# Stepwise mutation of a minibinder against a PadR family transcriptional regulator

The target is a PadR family transcriptional regulator from Ktedonobacterales; the sequence shown may be one domain of it.

Target sequence: MYSDILILMMLRAQPQHGYELKKSVQRVLGQSISLNNKVLYPALRRFEDMGAVLRQVEHQEGKPDRHIYHLTDRGMEVLDALLREYTPESLSDDAEFMVRVAFFESLEPEVCIDILTLRAQSVEKHLAHMRAMKLATDEADEHPYARRMLLFQLQQLQNELTWIDTLKQEFTARLDH

Starting minibinder, 69 residues: MARLTPAERNRFGADKLRELVRRAGVELDDDDRAFIDVATLEELDDMHYGLLGSDEDRREFWRAMQAVE

The two are predicted to dock like this:
Amino acid sequence: MYSDILILMMLRAQPQHGYELKKSVQRVLGQSISLNNKVLYPALRRFEDMGAVLRQVEHQEGKPDRHIYHLTDRGMEVLDALLREYTPESLSDDAEFMVRVAFFESLEPEVCIDILTLRAQSVEKHLAHMRAMKLATDEADEHPYARRMLLFQLQQLQNELTWIDTLKQEFTARLDH
Amino acid sequence: MARLTPAERNRFGADKLRELVRRAGVELDDDDRAFIDVATLEELDDMHYGLLGSDEDRREFWRAMQAVE
Repeated sequence: MYSDILILMMLRAQPQHGYELKKSVQRVLGQSISLNNKVLYPALRRFEDMGAVLRQVEHQEGKPDRHIYHLTDRGMEVLDALLREYTPESLSDDAEFMVRVAFFESLEPEVCIDILTLRAQSVEKHLAHMRAMKLATDEADEHPYARRMLLFQLQQLQNELTWIDTLKQEFTARLDH
Repeated sequence: MARLTPAERNRFGADKLRELVRRAGVELDDDDRAFIDVATLEELDDMHYGLLGSDEDRREFWRAMQAVE
């Protein structure tokens, strides 16, 4: 799901050859999200077969031809649908969430707020679970480094929830304007 | 000598790409290194263009593949 979004969004930004898409994802999203060759090439073939991308041969005198992929109007429709095809379950996956956030400039504020709201609900559930585990661990007093790891995880979840709330408030203010 | 089978051409292409990448000093990531072994000729053709930074190396790969076609 998110790999399909990555491929189509990179082609929306500019036409490029297949392998360059892998590098483009790395430049935009760093090392935390990657596009593997064994995911990339079957996806390009699928998109070409369904008319979502068009492969153009660019002739170069005295050099091998270049194969450039272009996003079609059909491909724009597929991308728009993929960005809006999410569930509470899918948004609990870090990659599914982060890919959509990275492209929030292409989404209506209402959709961005919905994505952030669903993700926050998942984080809140996880946070509540981790707090219960920390309380039980404190009572047992047998695994001091497990308690330290749980505290670190609690801090990370709280930091994410604060960040989501900040971003959600920014979009809410834009709608109230 | 009989013409190379599709599998033999594929192996030749993978080996040639590794040779040129090594000579050029390009470091393959783990994903590229693993995928070259199972890539189709069309996928190798796409990869070589992006991996090899000079037109001279790109032409050498292309010529080598033409010679075994």

Every structure and every binding effect described here is computed, and none has been measured.

## Step 1: F35L + E42S + D55F + R58S

Mutant: F35L + E42S + D55F + R58S; predicted classification: strongly affinity-reducing. The starting design stays the current lead. In it, Phe35 on binder helix 2 packs against target Asn37, Lys38 and Tyr41. Glu42 on helix 3 forms a salt bridge with target Arg55, and Asp55 on helix 4 forms one with target Lys63. Arg58, also on helix 4, only grazes target Pro64. The variant has no reliable predicted placement, so its new contacts cannot be read. Losing two acidic partners for basic target residues probably contributes, but the four mutations are not separated.

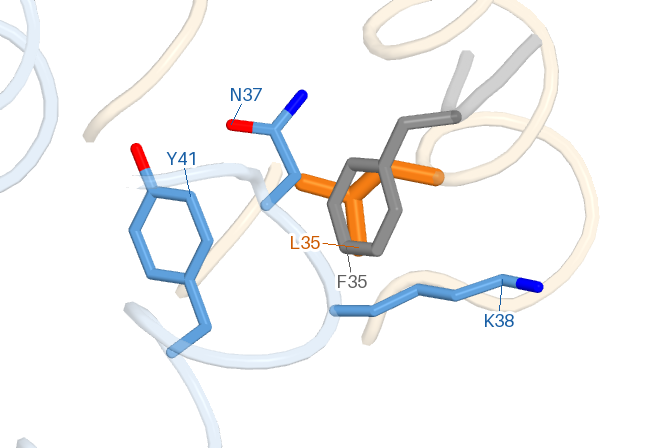
Close-up of F35L, with the old side chain in gray, the new one in orange and target residues Asn37, Lys38 and Tyr41 in blue. These views use one predicted model apiece and draw its polar contacts as dashes; only those that persist from model to model count as bonds in the text.

## Step 2: D29E + F35G

D29E + F35G in the binder is expected to lower affinity for the target by a wide margin, and neither mutation is kept. In the current lead, Asp29, in a loop before helix 2, pairs with target Lys22, while Phe35 covers target Asn37, Lys38 and Tyr41. Glu29 keeps the negative charge, whereas Gly35 has no side chain to pack with. Loss of that hydrophobic surface is a likely reason for the drop, although the variant's pose is too uncertain to show it and the two mutations are tested together.

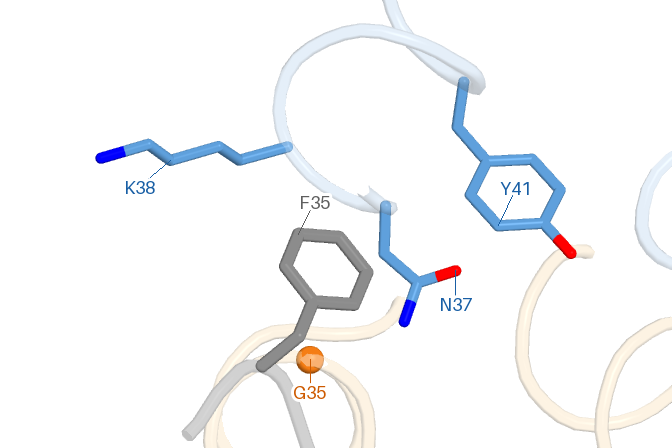
Close-up of F35G beside target residues Asn37, Lys38 and Tyr41.

## Step 3: W62Y

Annotation for the binder: W62Y makes it bind the target about as well as before, by prediction. The current lead is unchanged. Trp62 lies on helix 4 and packs on target Pro64. Tyr62 keeps an aromatic ring there and also reaches target Gly62 and Lys63. Elsewhere, binder Tyr49 loses its hydrogen bond to target Arg66. The wider packing and the lost hydrogen bond may roughly cancel.

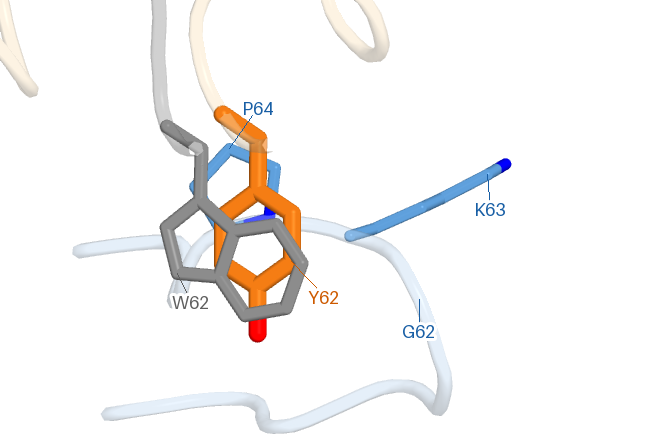
Close-up of W62Y beside target residues Gly62, Lys63 and Pro64.

## Step 4: G50K

As far as predicted binding to the target goes, G50K is detrimental, and Gly50 is retained in the current lead. This residue is on helix 3, where its backbone hydrogen-bonds to target Lys23. Lys50 loses that bond but packs on target Tyr19 and forms a salt bridge with target Glu20. An unfavorable approach between binder Arg59 and target Lys63, both positively charged, also disappears. On contacts alone this looks like a fair exchange, so they do not explain the decline.

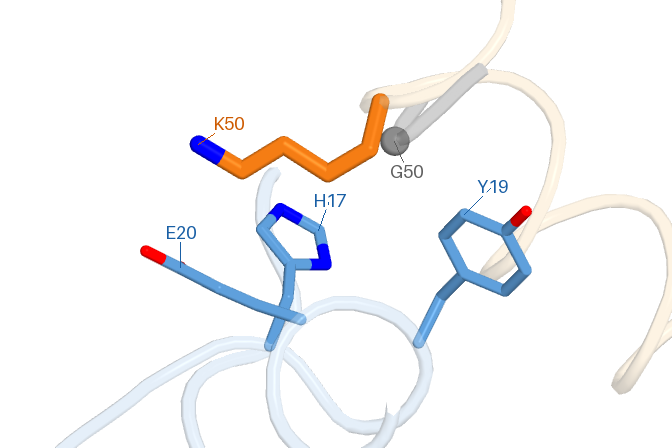
Close-up of G50K beside target residues His17, Tyr19 and Glu20.

## Step 5: D31A + D46L

What is modeled in this case is D31A + D46L, and it appears to impair binding to the target. Both aspartates therefore stay in the current lead. Asp31, on helix 2, pairs with target Lys22 and both packs on and hydrogen-bonds to target Asn37; Ala31 merely brushes Asn37. Asp46, on helix 3, hydrogen-bonds to target Tyr41 and to the backbone of target Gly18 and Tyr19. Leu46 instead packs on target Pro42 and Arg45, in a shifted binding pose. The likely cost is the loss of polar and charged contacts that neither Ala nor Leu can replace, though the share of each mutation is unknown.

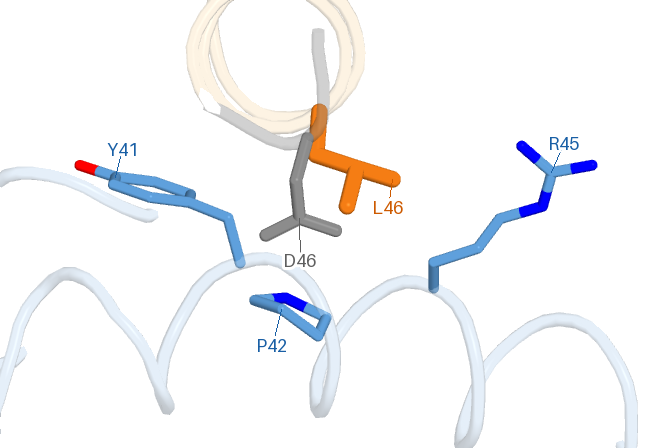
Close-up of D46L, with the old binder laid onto the new pose, beside target residues Tyr41, Pro42 and Arg45.

## Step 6: D31S + F35Y

The D31S + F35Y variant shows poorer predicted binding, and the current lead does not change. Ser31 still hydrogen-bonds to target Asn37 and gains a hydrogen bond to target Asn36, but it has no charge to pair with target Lys22. Tyr35 packs on the same three target residues as Phe35: Asn37, Lys38 and Tyr41. The missing salt bridge is the clearest change and a plausible cause, but a penalty from Tyr35 cannot be excluded.

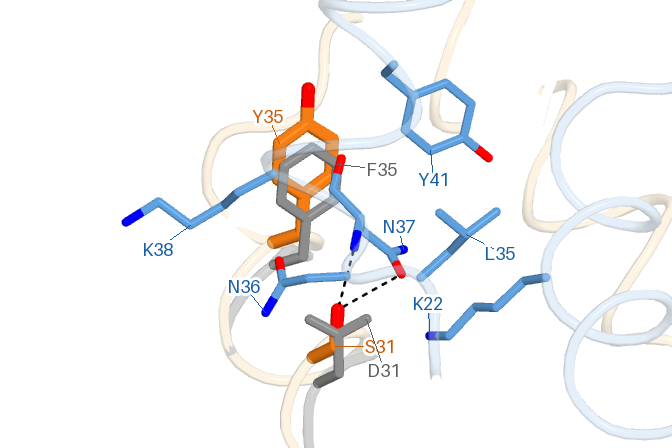
Close-up of D31S + F35Y beside target residues Lys22, Leu35, Asn36, Asn37, Lys38 and Tyr41.

## Step 7: D32Y + Y49W + D55E + R59Q

Mutant: D32Y + Y49W + D55E + R59Q; predicted classification: affinity-reducing. All four are discarded. On helix 2, Asp32 bonds to target Tyr19 and Asn37 and pairs with target Lys22; Tyr32 only packs on Asn37. On helix 3, Trp49 gives up target His17 but packs on target Tyr19, Pro64 and Arg66, with a hydrogen bond to the backbone of target Asp65. On helix 4, Glu55 hardly meets target Lys63, which Asp55 had paired with, and Gln59 removes a like-charge approach to the same lysine. Binder Asp29 also loses its salt bridge with target Lys22. Weaker charge pairing may outweigh the added aromatic packing, but no single mutation can be blamed.

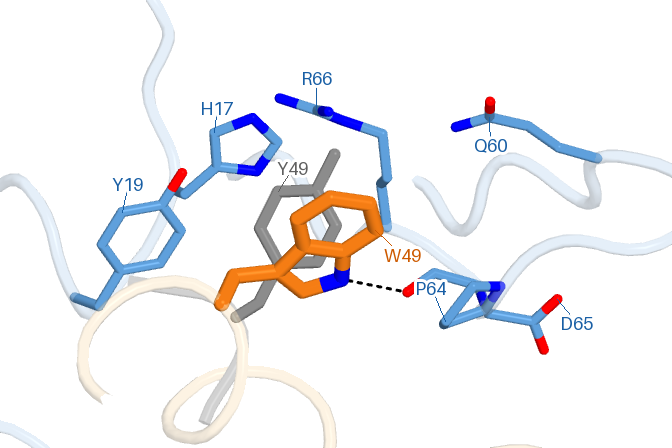
Close-up of Y49W beside target residues His17, Tyr19, Gln60, Pro64, Asp65 and Arg66.

## Step 8: D32Y + E43H + D55L + R59W

D32Y + E43H + D55L + R59W in the binder is expected to lower affinity for the target severely. The starting design is still the current lead. There, Asp32 pairs with target Lys22, Glu43 on helix 3 pairs with target Arg45 and packs on target Tyr41, and Asp55 pairs with target Lys63. Arg59 sits near Lys63 with the same charge. The variant has no dependable pose. Three acidic side chains facing basic target residues are removed at once, which probably matters, but the contributions cannot be divided.

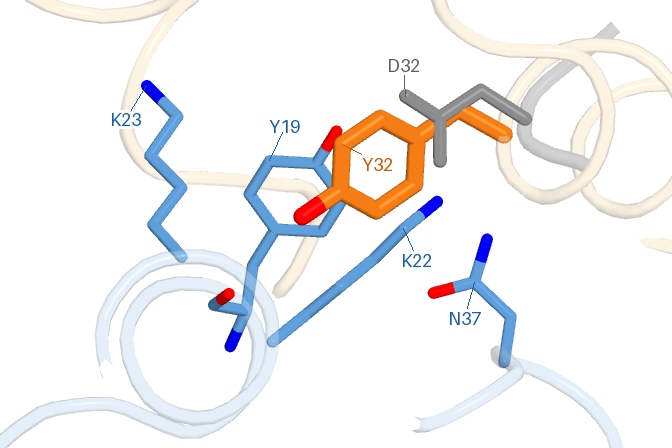
Close-up of D32Y, with the variant laid onto the earlier design's pose, beside target residues Tyr19, Lys22, Lys23 and Asn37.

## Step 9: D45S

Annotation for the binder: D45S makes it bind the target no differently, to within a small predicted margin. The mutation is not carried forward. Asp45, on helix 3, makes only slight contact with target His67, and Ser45 makes equally slight contact with target Asp65. Two hydrogen bonds vanish elsewhere, from binder Tyr49 to target Arg66 and from the backbone of binder Gly50 to target Lys23. A side chain with so little contact probably has little to lose.

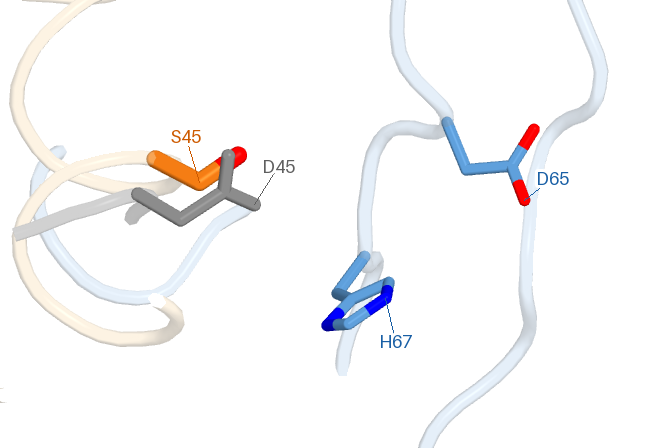
Close-up of D45S beside target residues Asp65 and His67.

## Step 10: F35R

As far as predicted binding to the target goes, F35R is highly detrimental, and Phe35 remains in the current lead. This mutation is tested alone. It replaces a hydrophobic ring packed on target Asn37, Lys38 and Tyr41 with a long, positively charged side chain. Repulsion from nearby target Lys38 is a reasonable inference, but the variant's pose is not trustworthy enough to confirm it.

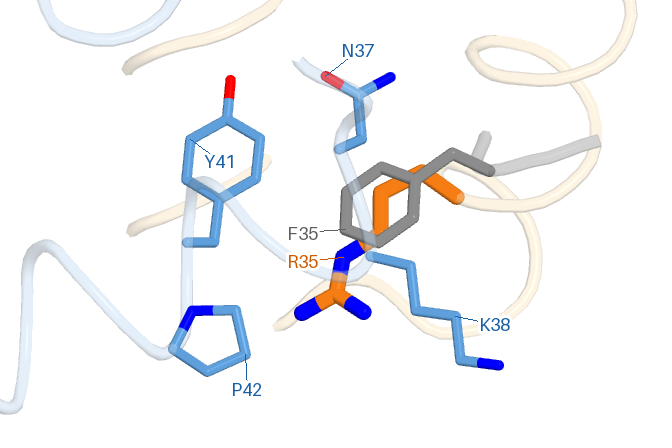
Close-up of F35R beside target residues Asn37, Lys38, Tyr41 and Pro42.

## Step 11: H48S + W62F

What is modeled in this case is H48S + W62F, and it appears to enhance binding to the target. Both mutations are kept, making this the new current lead. On helix 3, residue 48 touches target Pro64 only lightly, as His or as Ser. On helix 4, Phe62 extends the packing from Pro64 to target Gly62 and Lys63. Binder Tyr49 now hydrogen-bonds to the backbone of Pro64 but loses contacts with target His17 and Arg66. Better hydrophobic packing by Phe62 may help, yet Tyr62 made the same contacts without a predicted gain, so the reason stays open.

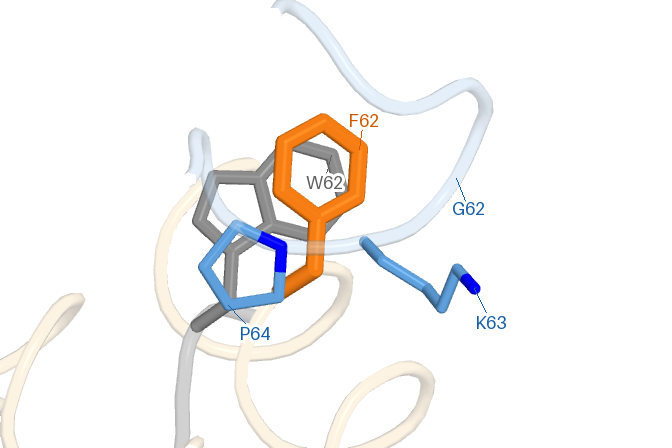
Close-up of W62F beside target residues Gly62, Lys63 and Pro64.

## Step 12: D45A + M47I

The D45A + M47I variant shows essentially unchanged predicted binding, so the current lead keeps Asp45 and Met47. Both lie on helix 3. Asp45 packs on target Pro64, while Ala45 only skims Pro64 and Asp65. Met47 packs on target Tyr19, and Ile47 moves to target Tyr41. One hydrophobic side chain replaces another at position 47, which may be why little changes overall.

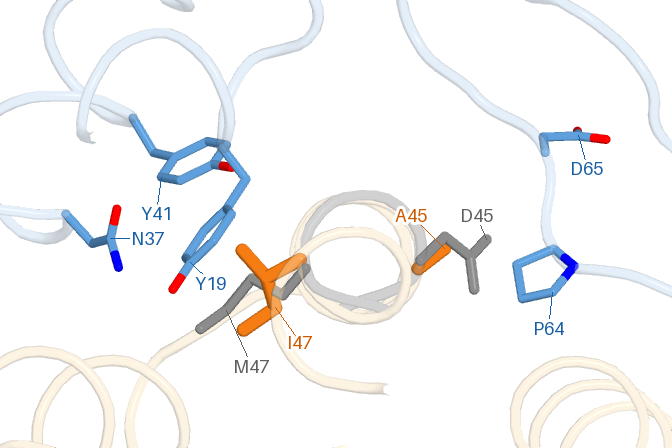
Close-up of M47I + D45A beside target residues Tyr19, Asn37, Tyr41, Pro64 and Asp65.

## Step 13: A34E + D45A + M47I + Y49W

Mutant: A34E + D45A + M47I + Y49W; predicted classification: affinity-enhancing. All four enter the new current lead. On helix 2, Ala34 has no steady target contact, whereas Glu34 forms a salt bridge with target Lys38. On helix 3, Trp49 packs on target Tyr19, Gln60, Lys63 and Arg66 and keeps the hydrogen bond to the backbone of Pro64. Ile47 packs on target Asn37 and Tyr41. Since D45A + M47I alone is predicted to be neutral, the gain seems to depend on A34E, Y49W or both; opposite charges and a larger aromatic surface are plausible reasons.

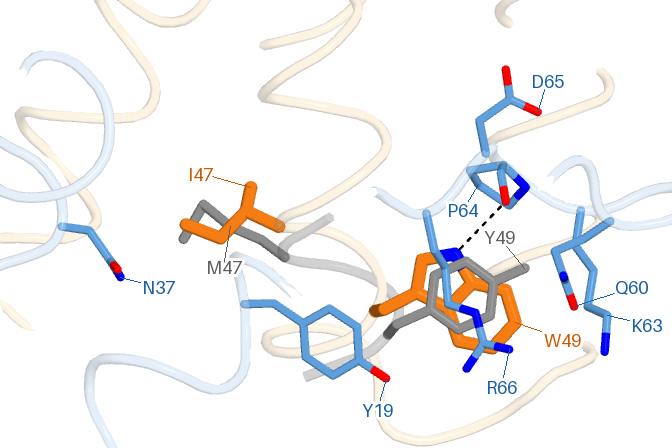
Close-up of Y49W + M47I beside target residues Tyr19, Asn37, Gln60, Lys63, Pro64, Asp65 and Arg66.

## Step 14: F35W

F35W in the binder is expected to lower affinity for the target, and Phe35 stays in the current lead. Trp35 packs on the same target residues, Asn37, Lys38 and Tyr41. Around it, binder Asp31 and Asp32 gain hydrogen bonds to target Asn37 and Tyr19, respectively. However, Glu43 stops packing on target Arg45, and Asp46 loses its packing on Tyr41 and its hydrogen bond to the backbone of target His67. The larger ring may disturb these neighbors.

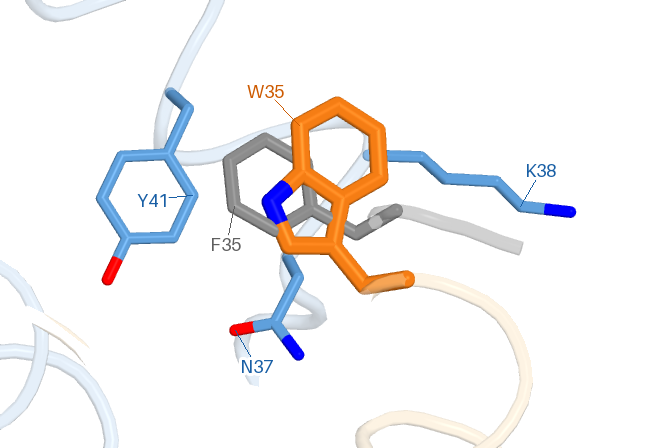
Close-up of F35W beside target residues Asn37, Lys38 and Tyr41.

## Step 15: D46I + W49H

Annotation for the binder: D46I + W49H makes it bind the target much worse, by prediction. The current lead keeps both original residues. Its Asp46 hydrogen-bonds to target Tyr41 and to the backbone of target Tyr19 and His67, and its Trp49 packs broadly across target Tyr19, Gln60, Lys63 and Arg66. Ile46 cannot form side-chain hydrogen bonds, and His49 offers a smaller ring. Both losses may count, but the variant's pose is unreliable and the mutations are not separated.

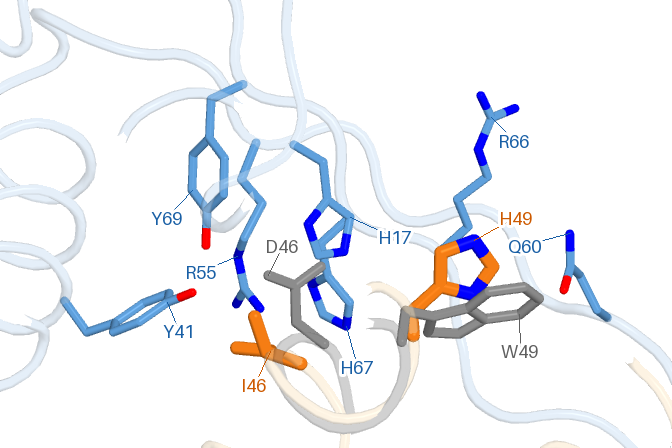
Close-up of D46I + W49H beside target residues His17, Tyr41, Arg55, Gln60, Arg66, His67 and Tyr69.

## Step 16: F35M

As far as predicted binding to the target goes, F35M is beneficial, and Met35 joins the current lead. It still packs on target Asn37 and Tyr41 but no longer on Lys38. Nearby, binder Val38 packs on target Pro42 and its backbone hydrogen-bonds to target Arg45, while Ala45 packs on target Pro64. The salt bridge from Asp29 to target Lys22 is lost. Met's flexible hydrophobic chain may allow a better local fit, though the contacts do not prove it.

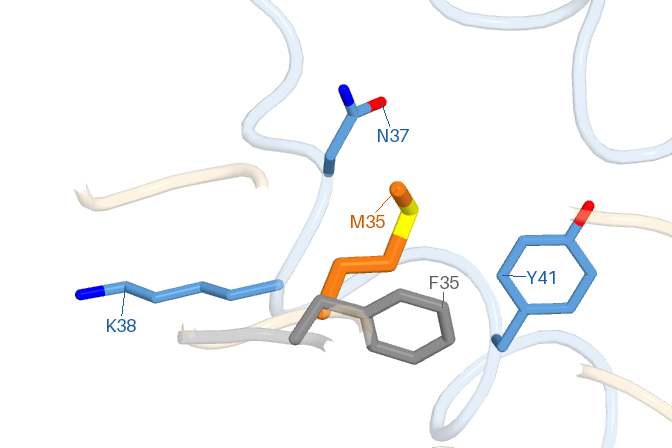
Close-up of F35M beside target residues Asn37, Lys38 and Tyr41.

## Step 17: D32E + R59E

What is modeled in this case is D32E + R59E, and it appears to leave binding to the target nearly unaffected. Neither mutation is adopted. Asp32 hydrogen-bonds to target Asn37; Glu32 barely reaches it, while binder Asp31 gains a hydrogen bond to the same residue. Arg59 packs on target Lys63 despite their like charges, and Glu59 retains the packing. The exchange of one hydrogen bond for another may explain the small net effect.

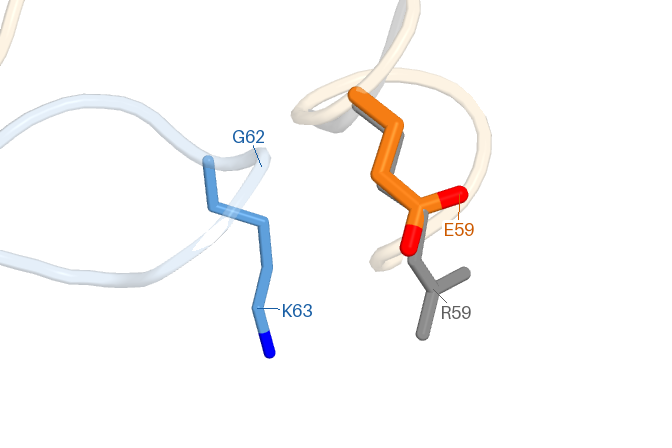
Close-up of R59E beside target residues Gly62 and Lys63.

## The final design

The best design is the lead from F35M. Relative to the start it carries A34E + F35M + D45A + M47I + H48S + Y49W + W62F, and its predicted binding is far better.

Final binder sequence: MARLTPAERNRFGADKLRELVRRAGVELDDDDREMIDVATLEELADISWGLLGSDEDRREFFRAMQAVE

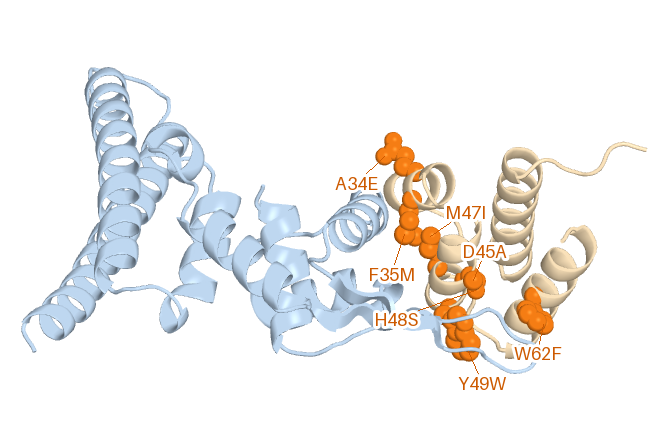
The whole final complex, with the target in pale blue, the binder in pale orange and the side chains that differ from the start as orange spheres.

## What this target wants from a binder

The predictions favor a hydrophobic center flanked by acidic side chains. At binder position 35, facing target Asn37 and Tyr41, Met is preferred over Phe. Trp and Arg do worse when tested alone; Leu, Gly and Tyr appear only in losing combinations.

Acidic residues suit the basic target surface: Asp31 near Lys22, Glu34 near Lys38, Glu42 near Arg55, Glu43 near Arg45 and Asp55 near Lys63. Asp46 serves instead through hydrogen bonds around target Tyr19, Tyr41 and His67. Replacing these acids with neutral side chains accompanies predicted losses, but always in combinations, so their individual weights are uncertain. At position 32, Asp is the safe choice; Glu appears tolerated, while Tyr occurs only in losing groups.

Near target Lys63 and Pro64, aromatic residues fit well at positions 49 and 62. Trp49 and Phe62 are in the best design, although neither is tested alone. Positions 45 and 47 are more permissive. What to avoid is a positive charge at position 35, Lys in place of Gly50, and the removal of several acidic contacts at once.